The target is a thioredoxin family protein from a Candidatus Bathyarchaeota archaeon.

Target sequence: MGVNSEMNVKVEVIGVSPPCQRCKTTEENAKKAAEKLAPEGINVEITKLNVAAQETISKYGVLASPAIAINGVVKIMGKVPDASVIERLIRQSITS

Starting binder sequence: SDEEEEIKEIAMTLAQLIKQLKKNKNKEQIERFARVVETYFKTQGISDDAVVKYVEDPEEKKMLERIFKALKKARKSGEDPGEVVLKVLSN

In silico complex, binder last:
Amino acid sequence: MGVNSEMNVKVEVIGVSPPCQRCKTTEENAKKAAEKLAPEGINVEITKLNVAAQETISKYGVLASPAIAINGVVKIMGKVPDASVIERLIRQSITS
Amino acid sequence: SDEEEEIKEIAMTLAQLIKQLKKNKNKEQIERFARVVETYFKTQGISDDAVVKYVEDPEEKKMLERIFKALKKARKSGEDPGEVVLKVLSN
């Protein structure tokens, strides 16, 4: 829990393992969004999940890769989002 | 190219999902898988032949071909997509 208006957001980047180029780009864009949001008091934790792992399927079901989940809710699947799109989705997750 | 990388990722995703689904044969997960397949082909315009090309393992390739054929047939007949995929995975 941060000081004044700090928010903690968990972002899961979901893709194949070993990662293809689309999965790598999605992770890079999530990192760029996290870096941009940190000075604003939004603390983003990024983790990776394997789309075909039992744990992922149990939690989210069968998804198209790559996918992004924010605070346990899948927001994008089957696309490589720009960093600005991920940033907007993270901001929306805090205000909703 | 971007299209080739997308097709390769789809092939990897479907092949890996099939392997997991064959182990558990959970009908709800198989129904969701069928919807994922339809999304790839309807919204992205990607042919099943292009996807199969990038699956190297012969058994995975054959399984994927059987699943694609079963889903196309089910669309015309009105059969439940999850049931037809479950049948393919069970044989």

Every structure and every verdict on binding here comes from a computed prediction, not a measurement.

## Step 1: Position 21

What does Leu21→Trp do in the binder's first helix, where leucine only grazes the target's Val62? Predicted affinity is far lower than for the starting design, our first reference. No reliable binding arrangement emerges, perhaps because the bulky ring disturbs the binder's own packing.

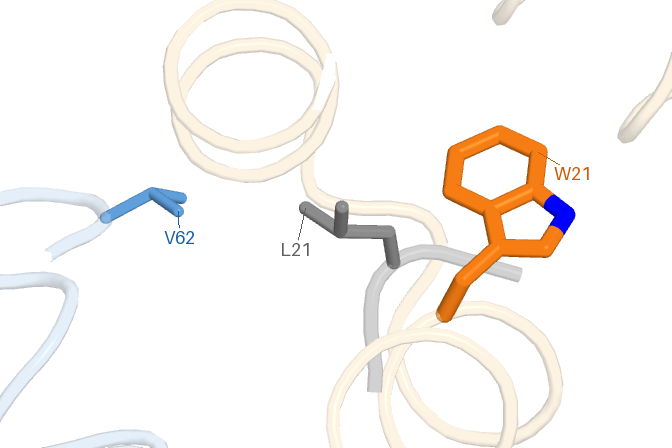
Leu21→Trp is overlaid on the earlier pose beside target Val62, with the old side chain gray, the new one orange and target residues blue. Throughout, dashed lines are the polar contacts of just the one model drawn; the text counts only contacts that most of the models share.

## Step 2: Positions 9, 33 and 40

What follows from Glu9→Ser, Phe33→Trp and Tyr40→Val? Glu9 touches target Cys20, salt-bridges to Arg22 and hydrogen-bonds to Ser65. In the second helix, Phe33 meets target Val62, and Tyr40 meets Ala64 and the Ser65 backbone.

The variant is expected to be a weaker binder, and it docks differently. Ser9 skims target Ala64, Trp33 has no lasting contact, and Val40 lies against Val74, Ile76 and Met77. Losing the salt bridge may contribute.

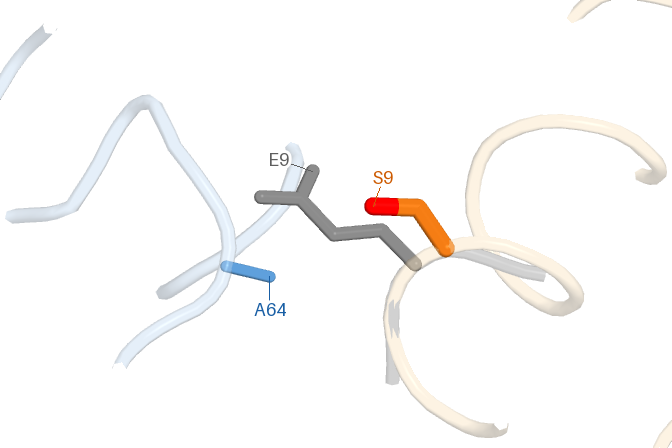
Glu9→Ser is shown near target Ala64, with the old binder overlaid on the new pose.

## Step 3: Position 33

How does Phe33→Arg fare, replacing a ring that rests on target Val62? It is predicted to destabilize the complex greatly, leaving no dependable pose. A charge probably suits this hydrophobic spot poorly.

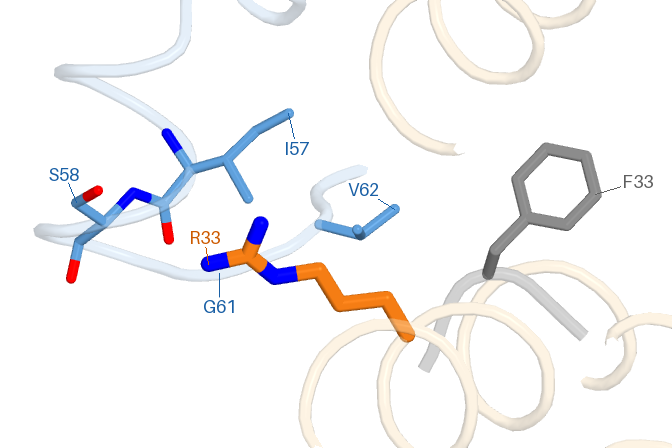
Phe33→Arg is overlaid on the earlier pose near target Ile57, Ser58, Gly61 and Val62.

## Step 4: Positions 6, 17 and 29

What about Glu6→Asn, Leu17→Met and Gln29→Ile? Glu6 touches target Arg22, Leu17 touches Ala52 and Val62, and Gln29 touches Ile57. The set is computed to be highly unfavorable. The binder cannot be placed with confidence, so contacts cannot explain the loss.

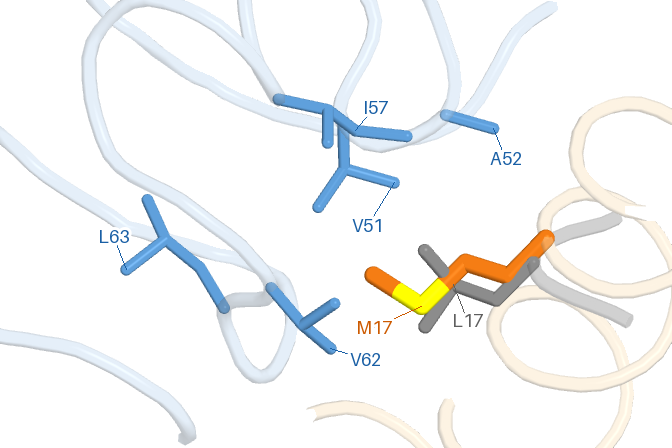
Leu17→Met is shown with target Val51, Ala52, Ile57, Val62 and Leu63.

## Step 5: Position 32

Arg32 lies against target Val62 and hydrogen-bonds to its backbone, so what does Arg32→Gln do? Predicted affinity is higher, and this becomes the reference. Gln32 keeps both interactions, while binder Phe33 leaves Val62. The contacts show no obvious gain, though a shorter, neutral donor may make the same bond at less cost.

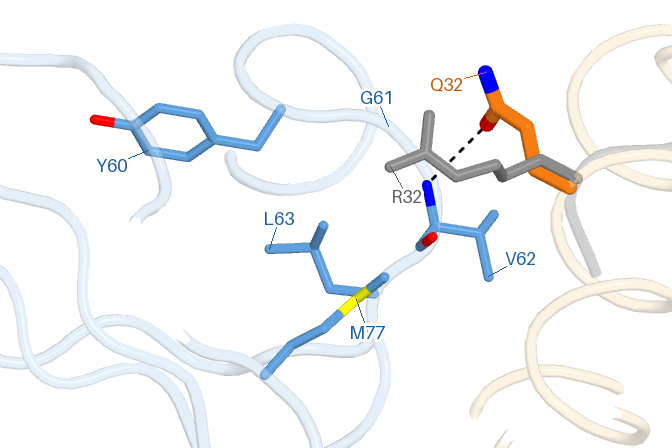
Arg32→Gln is shown with target Tyr60, Gly61, Val62, Leu63 and Met77.

## Step 6: Positions 5 and 20

How do Glu5→Tyr and Gln20→Met compare? Glu5 touches target Gln21, while Gln20 touches Ile57 and hydrogen-bonds to Gln54. The pair is computed to be unfavorable. Tyr5 reaches target Gln21 and Arg22, but Met20 keeps only Ile57, and binder Asn24 also loses its hydrogen bond to Gln54. Giving up Gln54 is a plausible cause.

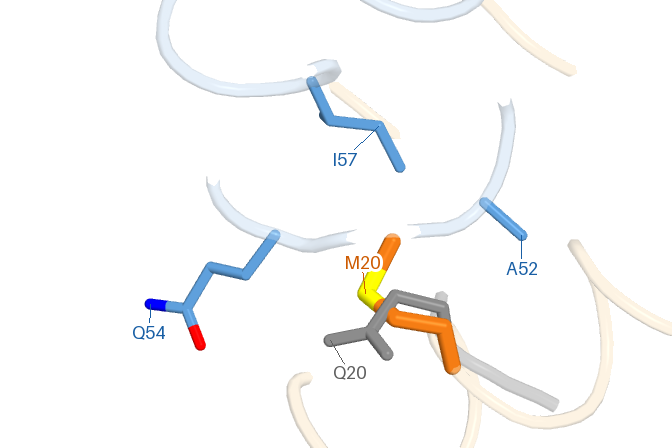
Gln20→Met is shown with target Ala52, Gln54 and Ile57.

## Step 7: Positions 5 and 36

What comes of Glu5→Asp and Val36→Leu? Glu5 sits by target Gln21, and Val36 spans the target loop of Val62, Leu63 and Ala64. A much stronger binder is expected, and it becomes the reference.

Asp5 moves to target Arg22, a suitable neighbor for an acid, and Leu36 touches only Ala64. Binder Leu17 gains target Ile57, while Tyr40 leaves Ala64 and Ser65. The longer leucine may reseat the helices.

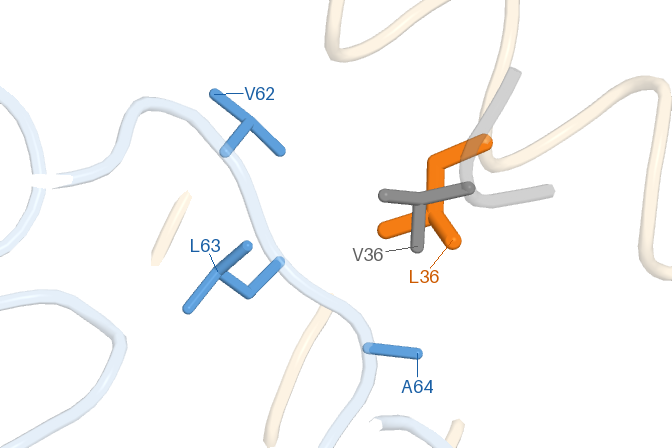
Val36→Leu is shown with target Val62, Leu63 and Ala64.

## Step 8: Position 38

Does Glu38→Asp matter, in a second-helix residue with no persistent target contact? Predicted affinity is essentially unchanged, and the reference stays. Asp38 also stays clear of the target and keeps the charge, which probably explains this.

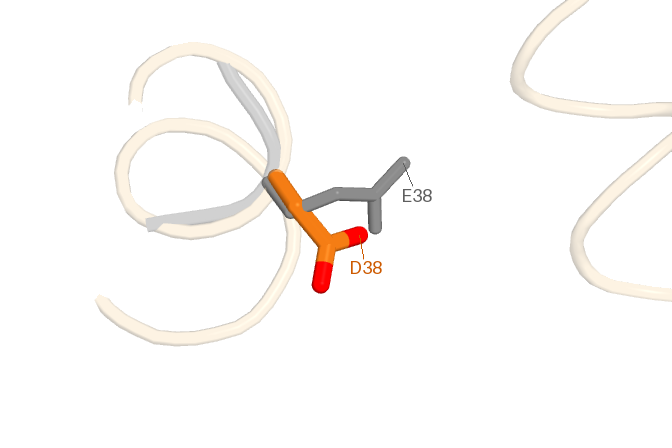
Glu38→Asp is shown with no target residue close enough to draw.

## Step 9: Position 36

What happens when Leu36→Val reverses the mutation next to target Ala64? The reversal is predicted to destabilize the complex. Val36 again spans target Val62 to Ala64, binder Tyr40 regains Ala64 and Ser65, and Gln44 bonds to the target's Gly78 backbone. However, Asp5 loses target Arg22 and Leu17 loses Ile57.

This isolates leucine as a contributor to step 7, and suggests that the seating of the first helix matters more than a longer list of contacts.

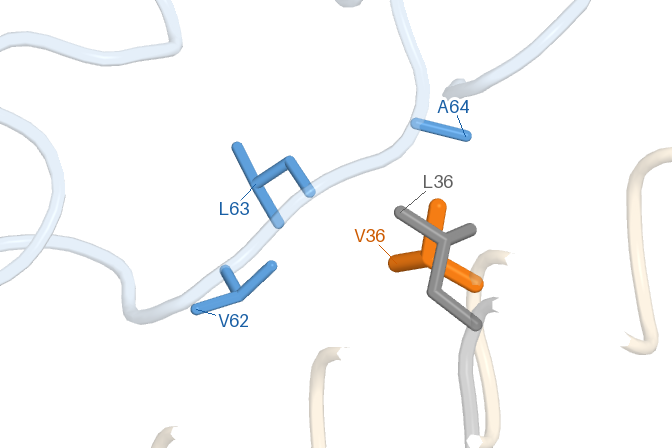
Leu36→Val is shown with target Val62, Leu63 and Ala64.

## Step 10: Positions 6, 13 and 17

What is the effect of Glu6→Ile, Thr13→Gln and Leu17→Ala? Glu6 meets target Arg22, Thr13 meets Ser65, and Leu17 sits among Ala52, Ile57 and Val62. Predicted affinity is much lower. Ile6 retains Arg22, and Gln13 reaches target Val51 and the Leu63 backbone, but Ala17 hardly reaches Ala52. Emptying that hydrophobic hollow is a likely cost.

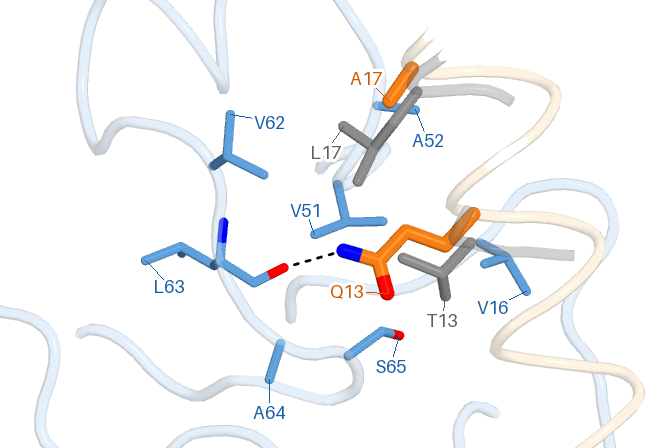
Thr13→Gln and Leu17→Ala are shown with target Val16, Val51, Ala52 and Val62 through Ser65.

## Step 11: Positions 17 and 20

And Leu17→Ser with Gln20→Arg? Leu17 occupies that same hollow, and Gln20 meets target Gln54 and Ile57. This is expected to be a far weaker binder. Arg20 still touches both and trades the Gln54 hydrogen bond for one to the Ala52 backbone, while Ser17 only brushes Ala52 and Val62. A small residue at 17 again looks responsible, though it is not tested alone.

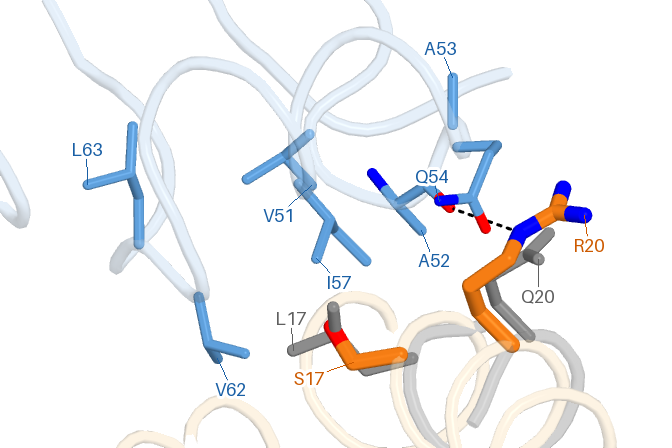
Gln20→Arg and Leu17→Ser are shown with target Val51 through Gln54, Ile57, Val62 and Leu63.

## Step 12: Positions 20 and 29

What do Gln20→Tyr and Gln29→Trp change? Both glutamines touch target Ile57, and Gln20 also bonds to Gln54. The pair is computed to be roughly neutral, so the reference holds. Both rings rest on Ile57, and Tyr20 touches Gln54 without the hydrogen bond. Binder Leu17 loses Ile57, while Glu9 gains target Pro66 and Gln16 gains target Val16. Gains and losses may cancel.

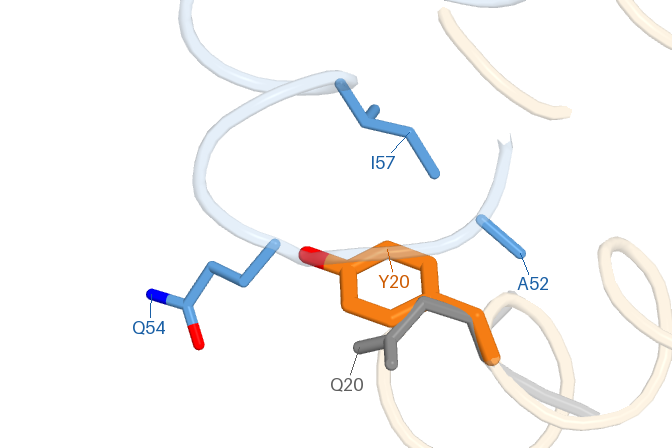
Gln20→Tyr is shown with target Ala52, Gln54 and Ile57.

## Step 13: Positions 17, 20 and 38

Where do Leu17→His, Gln20→Thr and Glu38→Asp lead? Leu17 contacts target Ala52, Ile57 and Val62, Gln20 contacts Gln54 and Ile57, and Glu38 has no steady partner. They are predicted to stabilize the complex, and all carry forward into the reference.

His17 keeps leucine's partners, adds target Val51 and hydrogen-bonds to the Leu63 backbone. Thr20 stays against Gln54 and Ile57 but now bonds to the Ala52 backbone, and binder Phe33 returns to Val62. Asp38 made no difference alone, so the gain probably comes from position 17, 20 or both, each now filling space while satisfying a target backbone group.

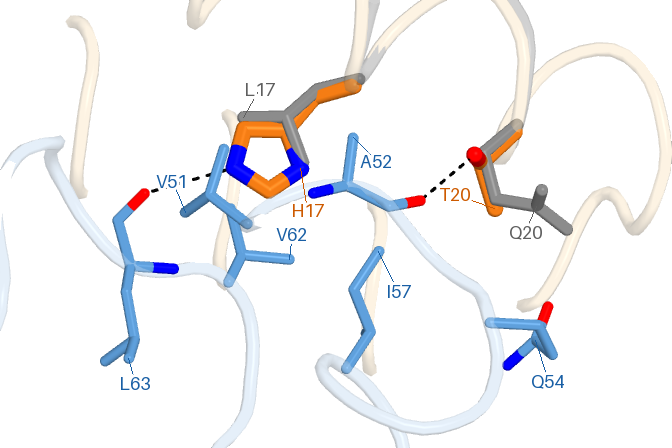
Leu17→His and Gln20→Thr are shown with target Val51, Ala52, Gln54, Ile57, Val62 and Leu63.

## Step 14: Positions 6, 20 and 36

How do Glu6→Asp, Thr20→Ser and Leu36→Phe perform? Glu6 touches target Arg22, Thr20 meets Ala52, Gln54 and Ile57, and Leu36 touches Ala64. Predicted affinity is lower, even though Asp6 salt-bridges to Arg22 and Phe36 covers Val62 to Ala64. Ser20 keeps only its Ala52 bond, and binder His17 switches its backbone bond from target Leu63 to Val51. The missing methyl or the bulkier ring may unsettle the fit.

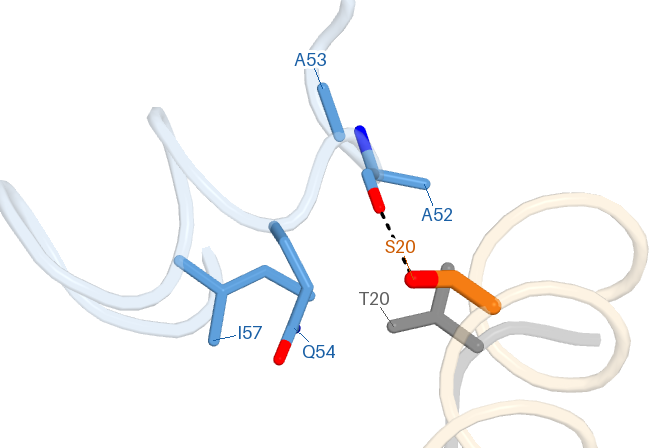
Thr20→Ser is shown with target Ala52, Ala53, Gln54 and Ile57.

## Step 15: Positions 12, 16 and 32

What results from Met12→Leu, Gln16→Arg and Gln32→Ala? Met12 covers target Val16 and Pro18, Gln16 touches target Val16 and bonds to the Ser17 backbone, and Gln32 bonds to the Val62 backbone.

The combination is computed to be strongly unfavorable. Leu12 loses Pro18, Arg16 loses Val16, and Ala32 touches Val62 but has no side-chain donor. Binder Glu9 also loses its salt bridge to target Arg22. These losses probably add up.

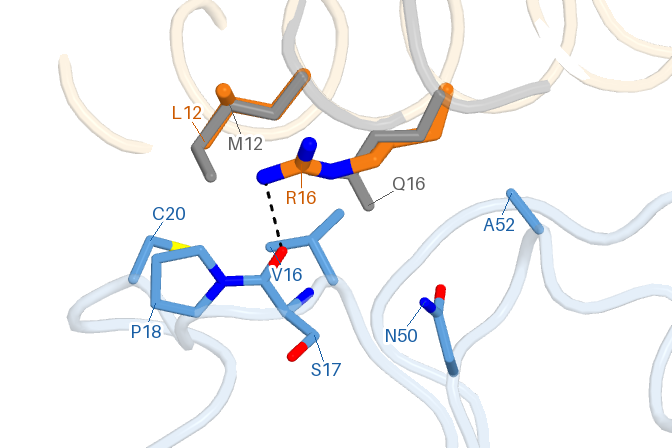
Gln16→Arg and Met12→Leu are shown with target Val16, Ser17, Pro18, Cys20, Asn50 and Ala52.

## Step 16: Positions 6, 9 and 44

What do Glu6→Leu, Glu9→Asp and Gln44→Tyr bring? Glu6 touches target Arg22, Glu9 engages Cys20, Arg22 and Ser65, and Gln44 now has no regular contact. Predicted affinity stays level, and the reference is kept. Leu6 still touches Arg22, and Asp9 preserves the salt bridge and hydrogen bond, so either acid seems to serve. Tyr44 bonds to the target's Gly78 backbone without evident benefit.

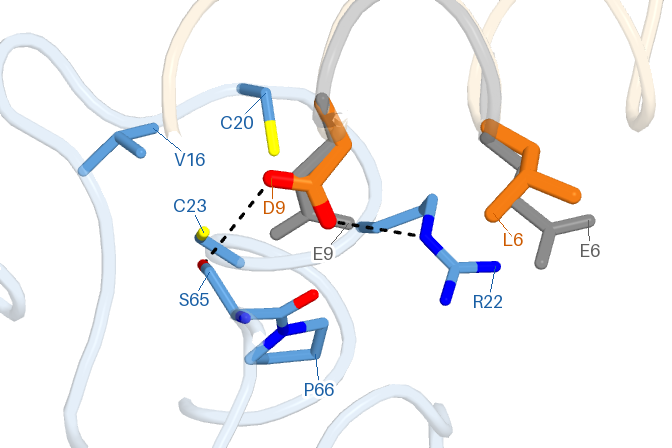
Glu9→Asp and Glu6→Leu are shown with target Val16, Cys20, Arg22, Cys23, Ser65 and Pro66.

## Step 17: Positions 6, 9 and 80

What if Glu6→Leu and Glu9→Asp, both beside target Arg22, come with Asp80→Ser in a binder loop that lacks steady target contact? The variant is expected to bind about as well as the reference, which stands. Leu6 and Asp9 preserve the old interactions and Ser80 adds none, the likely reason so little changes.

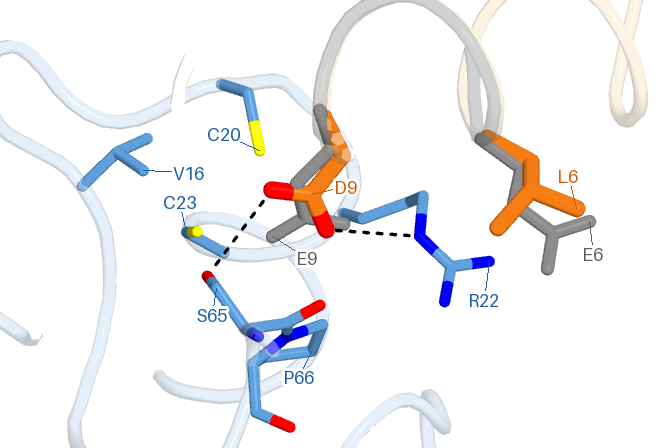
Glu9→Asp and Glu6→Leu are shown with target Val16, Cys20, Arg22, Cys23, Ser65 and Pro66.

## The final design

The best design is the reference from step 13, with far higher predicted affinity than the start and a confidently modelled interface. It carries Glu5→Asp, Leu17→His, Gln20→Thr, Arg32→Gln, Val36→Leu and Glu38→Asp.

Final sequence: SDEEDEIKEIAMTLAQHIKTLKKNKNKEQIEQFARLVDTYFKTQGISDDAVVKYVEDPEEKKMLERIFKALKKARKSGEDPGEVVLKVLSN

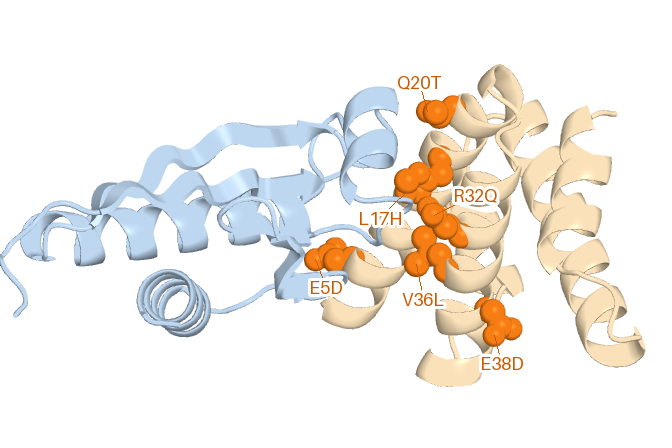
The final complex shows the target in pale blue, the binder in pale orange and the mutated side chains as orange spheres.

## What this target wants

The predictions favor filling the hollow formed by target Val51, Ala52, Ile57 and Val62 from binder position 17. Histidine does so while bonding to the Leu63 backbone, paired with a threonine at 20 that bonds to the Ala52 backbone and packs against Gln54 and Ile57.

On the second helix, the predictions favor glutamine at 32 for the target's Val62 backbone and leucine at 36 against Ala64. Around target Cys20, Arg22 and Ser65, they favor an acid at binder position 9, either glutamate or aspartate, with Asp5 nearby. Binder Met12 and Gln16 cover target Val16 and are best kept, while positions 6, 38, 44 and 80 tolerate some change.

The predictions argue against tryptophan at 21, arginine at 33 and valine at 36. With less certainty, since these came in combinations, they also disfavor small residues at 17, serine at 9 or 20, and alanine at 32.